# Redesigning a minibinder against a Saprolegnia kinase

The starting design was a 63-residue helical minibinder, modelled against a TKL protein kinase from Saprolegnia. Every structure and binding effect described here was computed, and none was measured.

Target sequence: MKGTLRSALDTDLLDEHKTLQVALDIAHGLAYVHAQSLVHCNLKPGNIFVDHSGRSKLADFGLCCETKDVRKSIGTPQYMAPELTVFESTDEASFPVDVFAFGVLLTELNTGNVPYSEDGYVSQYALWNAVQGGRRPALRDDCPAWYRDLAIACMAAKPNARPAVADIIHTLEHQLL

Starting binder: QKYDELLERLKFFAMMFVEDLQVIKKTGDTSMAKELLSQIRSNMSPENFEKFLELVREYLRQQ

This is the structural model for those sequences.
């Protein structure tokens, strides 16, 4: 199927193997962007193109920015790292904001659901406060331990505790064969 | 085009607040709106908070 990952998830057209291949393809795309000293800043299913074979490609590089400009960027609330959910901060925001969004994406790939949809957050600021307090999107009960551990690590509260994209790629490659 | 990138971020935060106000209005709980504004104020300079409020008022007038 050709389209966005958002569309593929909404129509439940991806199987488990294709899902992991999509995750790996996205991680490679992020590695490419980060190697250019850029941050994507808006990683989400709507910005990912997926073909019939389950191969994917990042889209919408128009929001990519240099690390110094990350706090000036406009993201998507459900995928924003906690360091971006306050307007002003002296803390630097950088490459790990994309890793956090990737972690949220891993949960979405696992459940097929829009992140936080089961929580019923009616306020976007309430969602951001919950995320600052440690709230993360659900994973299925039968989620493999390695996948859960990867998603949790990607969504670590502290930016420097999140894995580098190269480590994410290594983990995914090990599991995909 | 010579827009301030921080102005676009302020617009984003203001729009999010306006959307939250619509939800809060349905609940009738004005204390939630006040608490949220207090939180936002604490995370901005006074200058940026005044710009934020101007944008919120503008968006509300457009409704």

The binder's first helix made most of the contacts. Its Arg9 sat against the target's Arg71 and Phe87, its Phe12, Phe13 and Met16 gathered around the target's Trp128, and its Asp20 reached the target's Ser123 to Tyr125. The second helix also leaned on Tyr125.

Each candidate was made from the best design so far and compared with it. All replacements are in the binder.

## R9Y and D20R

Binder Arg9 hydrogen-bonded to the backbone of the target's Arg71, Leu84 and Val86, while Asp20 bonded to the target's Ser123 and the backbone of Gln124 and Tyr125. At a first pass, R9Y with D20R seemed to hurt predicted binding badly. No reliable pose emerged. Two hydrogen-bonding sites had changed together, so neither could be singled out.

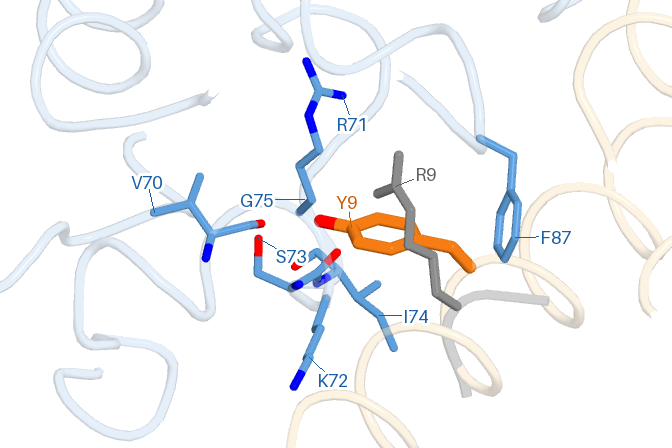
R9Y overlaid on the earlier pose near target Arg71 and Phe87, with the old side chain gray, the new one orange and target residues blue. Dashes in these pictures mark polar contacts in a single prediction; the discussion ignores those that don't recur across predictions.

## D4E, R9I and Q39E

Besides Arg9, this candidate changed binder Asp4, which had no steady contact, and Gln39, which hydrogen-bonded to the target's Asn129. The complex was predicted to be far weaker than that of the starting design. Its arrangement was uncertain, leaving no contacts to explain the drop.

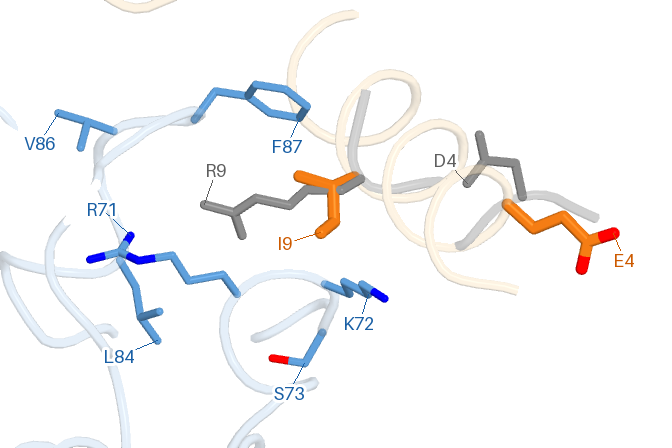
R9I and D4E overlaid on the earlier pose, with target Arg71, Lys72 and Phe87.

## R9I

Here only Arg9 changed, the residue that bonded to the target's backbone while lying near the positively charged Arg71. The computed verdict on binding was steady.

Ile9 packed against the target's Arg71, Lys72 and Phe87. Relief from charge repulsion may have offset the lost hydrogen bonds. The previous drop therefore seemed to require D4E, Q39E or both.

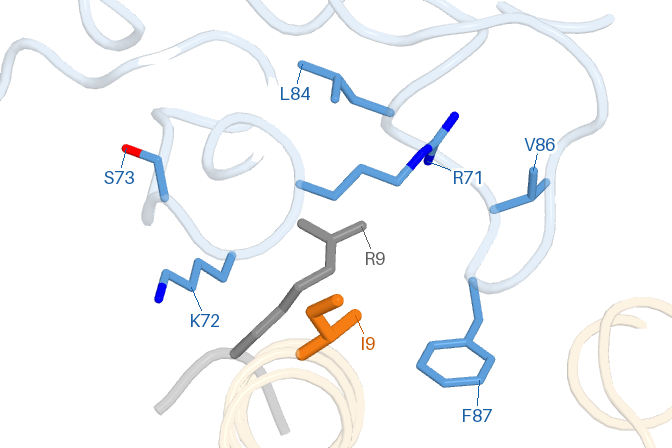
R9I beside target Arg71, Lys72 and Phe87.

## E5Q, E8G and R9L

Binder Glu5 rested on the target's Lys72 near Asp69, Glu8 grazed its Ile74, and Arg9 held its backbone. Modelling the three replacements suggested much poorer binding. The binder could not be placed with confidence. Glycine tends to destabilize helices, but its effect was not isolated.

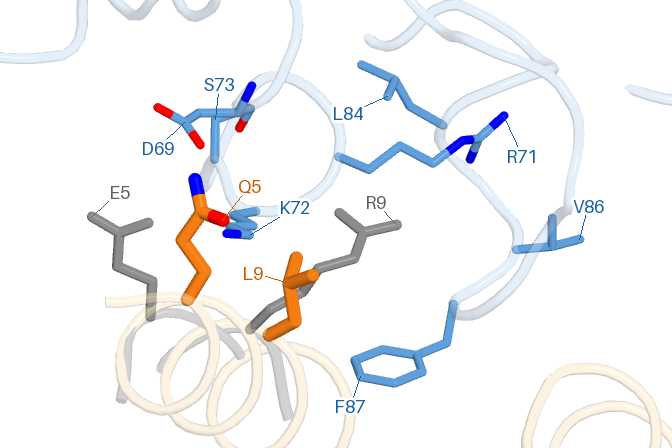
R9L and E5Q overlaid on the earlier pose, with target Asp69, Arg71 and Lys72.

## E19K and D20I

Binder Glu19 had no regular partner, whereas Asp20 bonded to the target's Ser123, Gln124 and Tyr125. In silico, affinity declined sharply. There was no dependable pose, but isoleucine's side chain cannot accept hydrogen bonds as aspartate's does, a plausible contributor alongside the charge reversal next door.

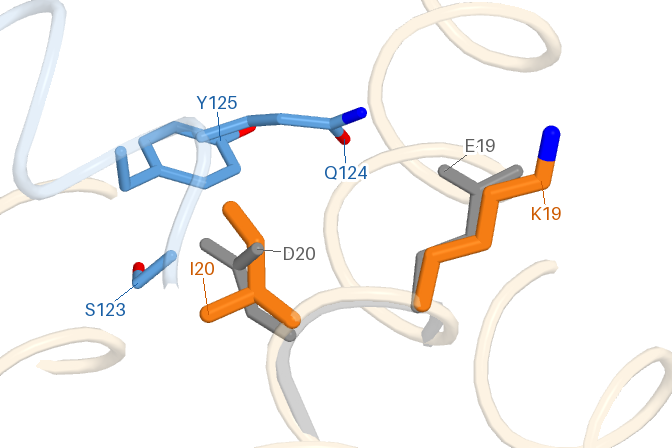
D20I and E19K overlaid on the earlier pose, with target Ser123, Gln124 and Tyr125.

## L10V, F13Y and M16N

Binder Leu10 touched the target's Phe87, Phe13 lay among its Thr85, Val86, Phe87, Tyr125 and Trp128, and Met16 covered its Gln124, Tyr125 and Trp128. All told, this candidate was predicted to bind more weakly. Its pose was unresolved. Each replacement was smaller or more polar, which probably suited this aromatic surface less well.

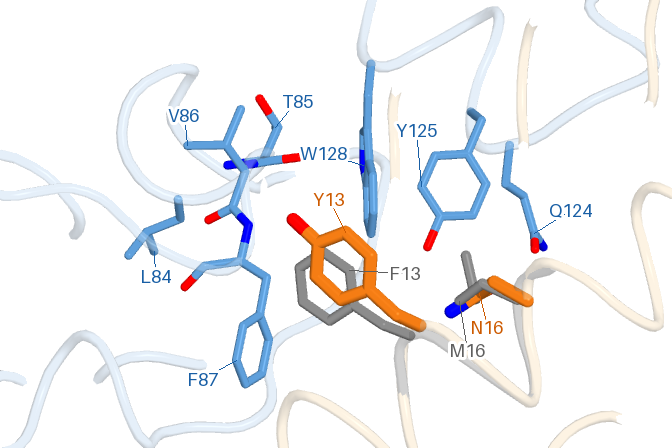
F13Y and M16N overlaid on the earlier pose, with target Phe87, Tyr125 and Trp128.

## L6E, L36I and N43K

Binder Leu6 only brushed the target's Phe87, Leu36 packed on its Tyr125, and Asn43 touched its Val86. On a quick look, the trio seemed to help predicted binding, and it became the best design so far.

Lys43 hydrogen-bonded to the target's Asn129 and Gln132, while Glu6 and Ile36 kept their predecessors' contacts. Binder Phe17 and Met32 also picked up the target's Tyr125 and Val122. Lysine's longer reach may have helped, though the credit belongs to the set.

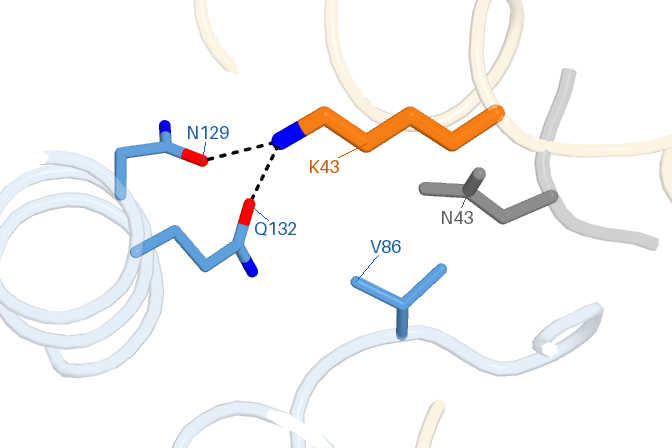
N43K with target Val86, Asn129 and Gln132.

## L10K

Binder Leu10 lay against the target's Phe87 ring. With lysine there, the modelled complex was less tight than that of the best design so far. Lys10 still reached the ring, but binder Arg9 left it and touched the target's Lys72. A charged side chain was probably a poorer cover for this nonpolar spot.

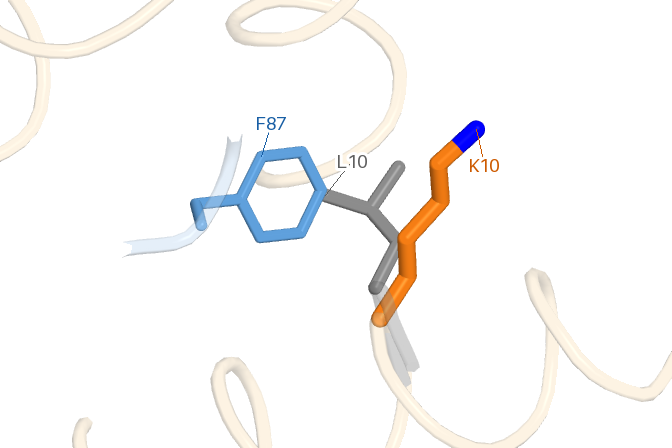
L10K beside target Phe87.

## F17V, D20W and V23S

Binder Phe17 and Val23 touched the target's Tyr125 and Val122, with Asp20 hydrogen-bonding between them. The predicted verdict was much worsened binding. No trustworthy pose remained. Shrinking two nonpolar residues and putting a bulky ring in a polar site could each have contributed.

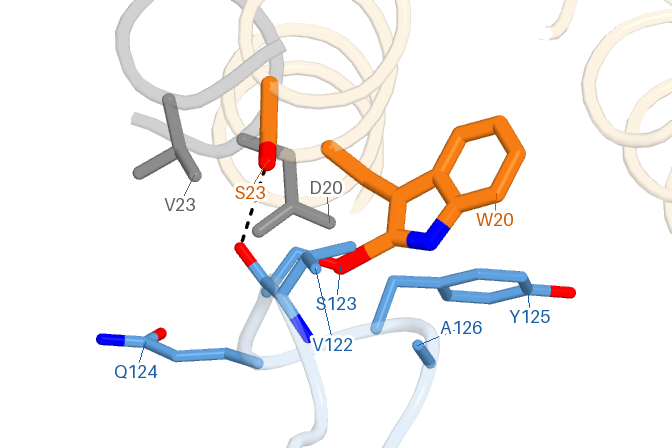
D20W and V23S near target Val122, Ser123, Gln124 and Tyr125.

## S45N

Binder Ser45, in a loop, hydrogen-bonded to the target's Glu88. The calculation suggested essentially unchanged binding for S45N. Asn45 also bonded to Glu88, so one small polar residue apparently stood in for another. The replacement was not kept.

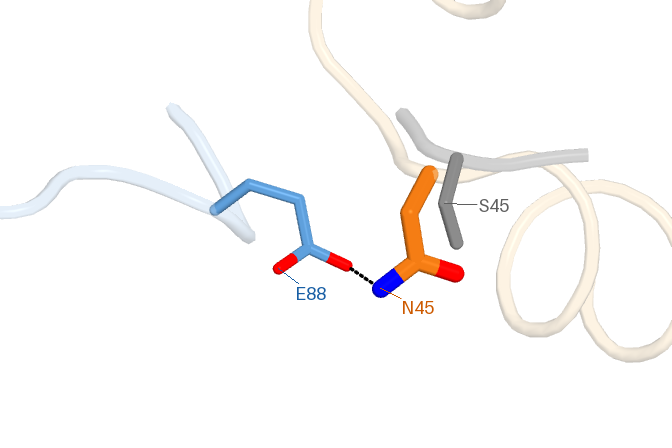
S45N beside target Glu88.

## E5D and E19N

Binder Glu5 touched the target's Lys72 but lay close to the like-charged Asp69, and Glu19 had no steady contact. In silico, affinity improved over the best design so far, and both replacements were carried forward.

Neither new residue had a steady partner. Binder Asp20 gained packing on the target's Tyr125 while Phe13 lost it, and Lys43 lost its bond to the target's Asn129. The shorter Asp5 may have eased repulsion from Asp69, but the contacts offered no clear explanation.

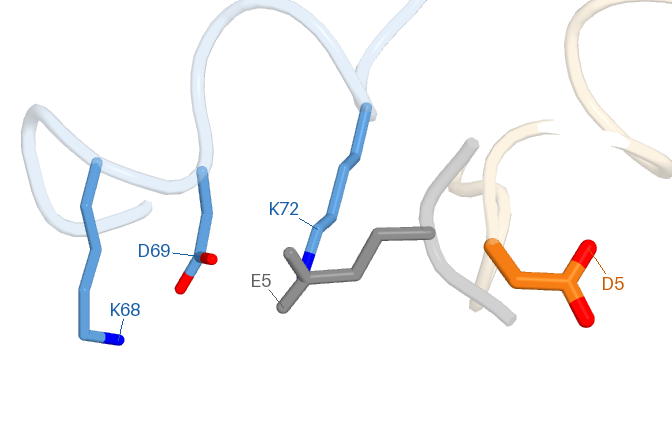
E5D with target Lys68, Asp69 and Lys72.

## Y3E

Binder Tyr3 packed on the target's Ile74 and shared a backbone hydrogen bond with its Lys72. Overall, Y3E was predicted to bind about as before. Glu3 made no steady contact, but binder Asp5 formed a salt bridge with Lys72, perhaps compensating. Tyr3 stayed.

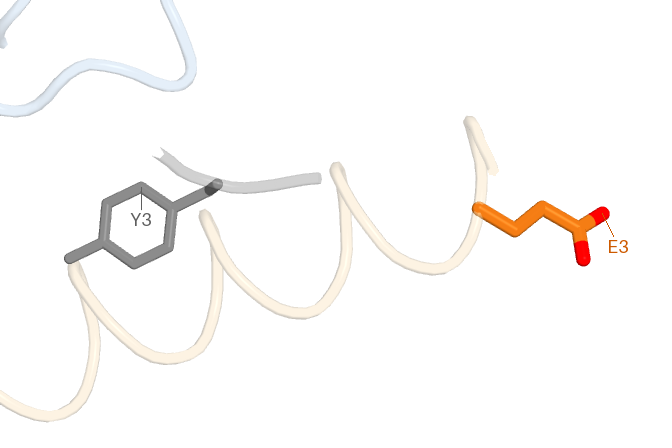
Y3E with the old binder overlaid on the new pose, and no target residue close enough to draw.

## R9I on the updated binder

Binder Arg9 now bonded to the backbone of the target's Arg71, Val86 and Phe87, still close to Arg71's positive charge. This time, a first look suggested R9I helped predicted binding greatly, making it the best design so far.

The pose shifted. Ile9 packed on the target's Arg71, Thr85 and Phe87, binder Asp5 formed a salt bridge with Arg71, and binder Glu8 packed against it too. Binder Phe13 and Phe17 gave up some contacts around the target's Val86 and Tyr125.

Removing the positive charge probably let the binder's acidic residues approach Arg71. The same replacement had been neutral in the starting design, so its value depended on the intervening changes, plausibly E5D.

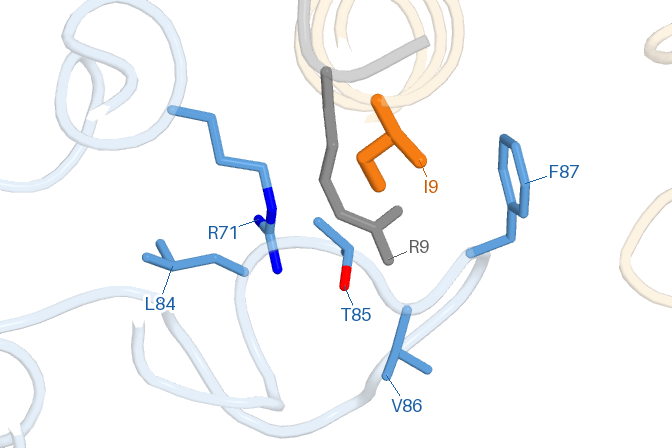
R9I with target Arg71, Thr85 and Phe87, the old binder overlaid on the new pose.

## N19T

Binder Asn19 now touched and hydrogen-bonded to the target's Gln124. The N19T complex was predicted to be about as tight as that of the best design so far. Thr19 kept the packing without the bond, suggesting that the bond mattered little. It was not adopted.

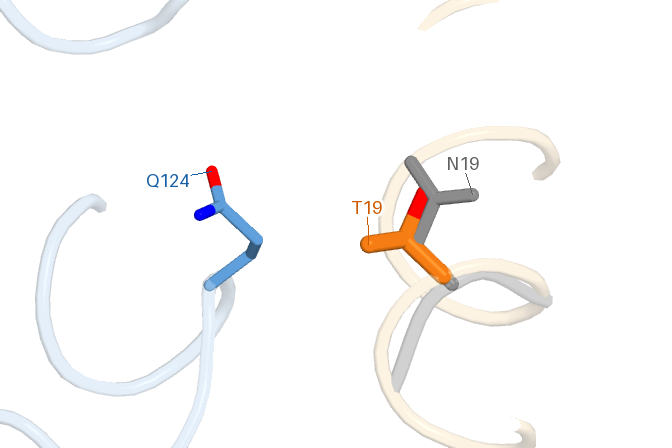
N19T beside target Gln124.

## F13D and M32L

Binder Phe13 packed on the target's Phe87 and Trp128, and Met32 touched its Val122. The computed verdict was far worse binding, with no convincing pose. Placing a charge between two aromatic rings was the likelier cause, although M32L was not tested separately.

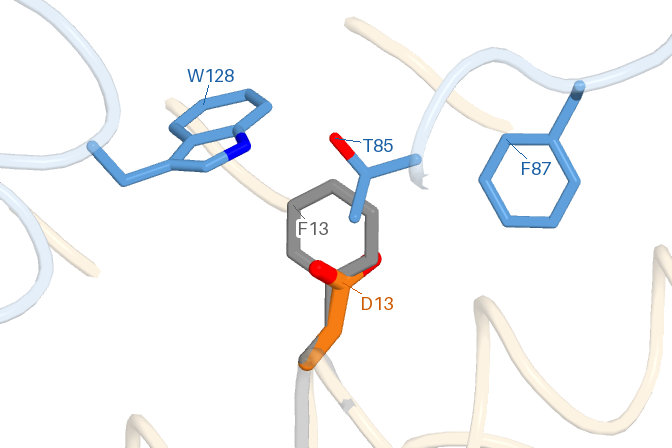
F13D overlaid on the earlier pose, with target Thr85, Phe87 and Trp128.

## N19H

This candidate returned to binder Asn19, the partner of the target's Gln124. Modelling suggested little change in binding. His19 packed on Gln124 without the hydrogen bond, and binder Asp20 regained its bond to the target's Ser123. The position again looked tolerant, and Asn19 remained.

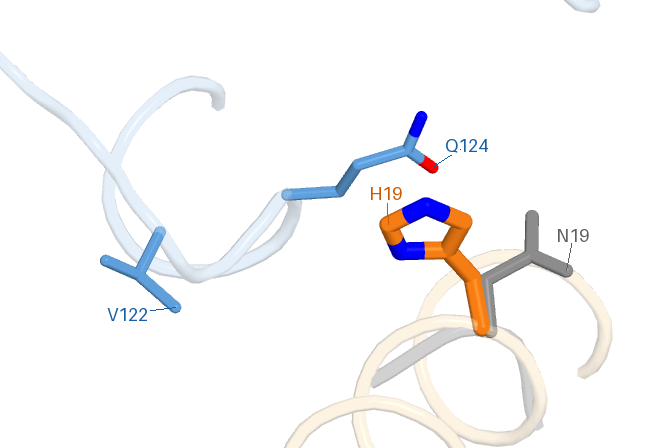
N19H with target Val122 and Gln124.

## I9E

Binder Ile9 nestled against the target's Arg71, Thr85 and Phe87. In silico, affinity fell steeply with glutamate in its place.

Glu9 kept Phe87 and bonded to the backbone of the target's Glu88, but did not pair with Arg71. Binder Asp5 moved its salt bridge to the target's Lys72, and Glu8 also left Arg71. The site apparently favored nonpolar packing even over a charge opposite to Arg71's.

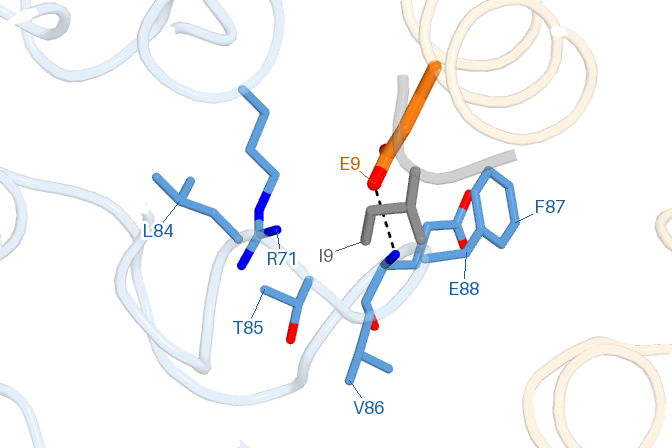
I9E with target Arg71, Thr85, Phe87 and Glu88.

## D5Y and I9R

Binder Asp5 formed the salt bridge with the target's Arg71, and Ile9 packed beside it. All told, this pair was predicted to bind far more weakly.

Tyr5 rested on the target's Lys72. Arg9 recovered backbone hydrogen bonds but again lay near Arg71's charge, and binder Glu8 lost its contacts with Arg71 and Lys72. An attraction had been traded for a repulsion, which likely explained the loss.

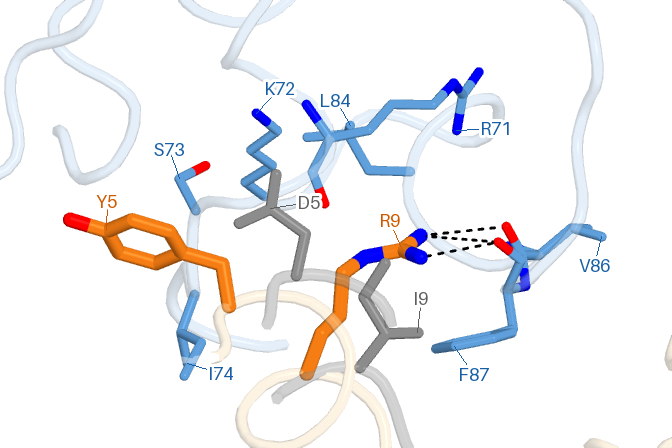
I9R and D5Y with target Arg71, Lys72 and Phe87, the old binder overlaid on the new pose.

## Q39S

Binder Gln39 packed on and hydrogen-bonded to the target's Tyr125. At a quick pass, Q39S seemed neutral for predicted binding. Ser39 made both contacts, so side-chain length apparently mattered little. Gln39 was retained.

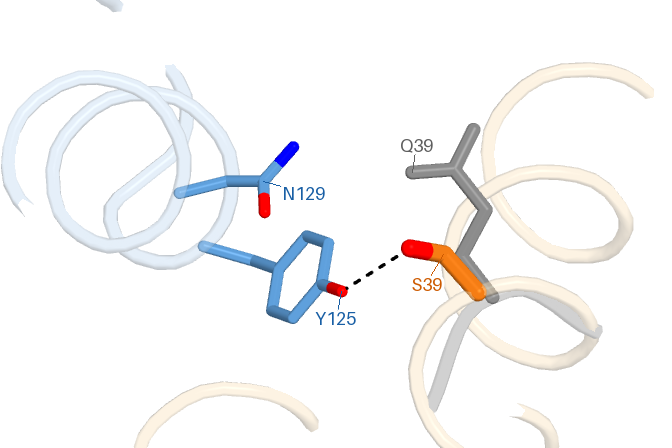
Q39S with target Tyr125 and Asn129.

## The resulting design

The best design overall carried E5D, L6E, R9I, E19N, L36I and N43K. It was predicted to bind far better than the start, with a confidently modelled interface.

Final binder: QKYDDELEILKFFAMMFVNDLQVIKKTGDTSMAKEILSQIRSKMSPENFEKFLELVREYLRQQ

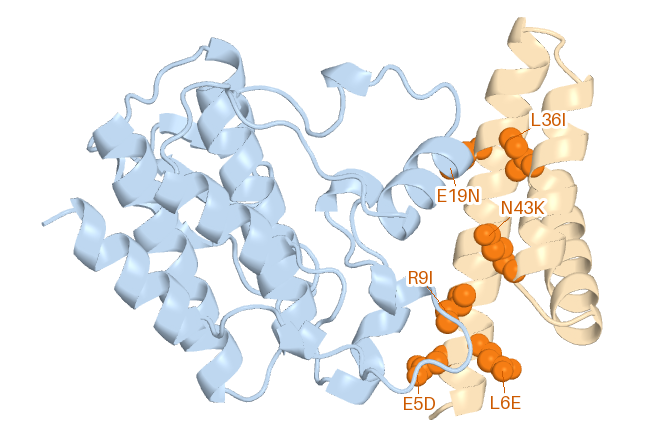
The final complex, with the target pale blue, the binder pale orange and side chains that differ from the start as orange spheres.

## What this target wants

The predictions favor nonpolar side chains across the target's Phe87, Trp128 and Tyr125. Binder Ile9, Leu10 and Met44 covered Phe87, Phe13 spanned Phe87 and Trp128, Phe12 and Met16 packed on Trp128, and Ile36 and Ile40 lay on Tyr125. Charges at binder positions 9, 10 and 13 are best avoided, though the evidence at 13 came from a paired replacement.

At the edges, the models favor Asp5 facing the target's Arg71, together with isoleucine at position 9, and Asp20 bonding to the backbone of the target's Gln124 and Tyr125. Every candidate that replaced Asp20 fared far worse, although each carried other changes too. Binder positions 3, 19, 39 and 45 looked more forgiving, each accepting a single polar replacement with little predicted effect.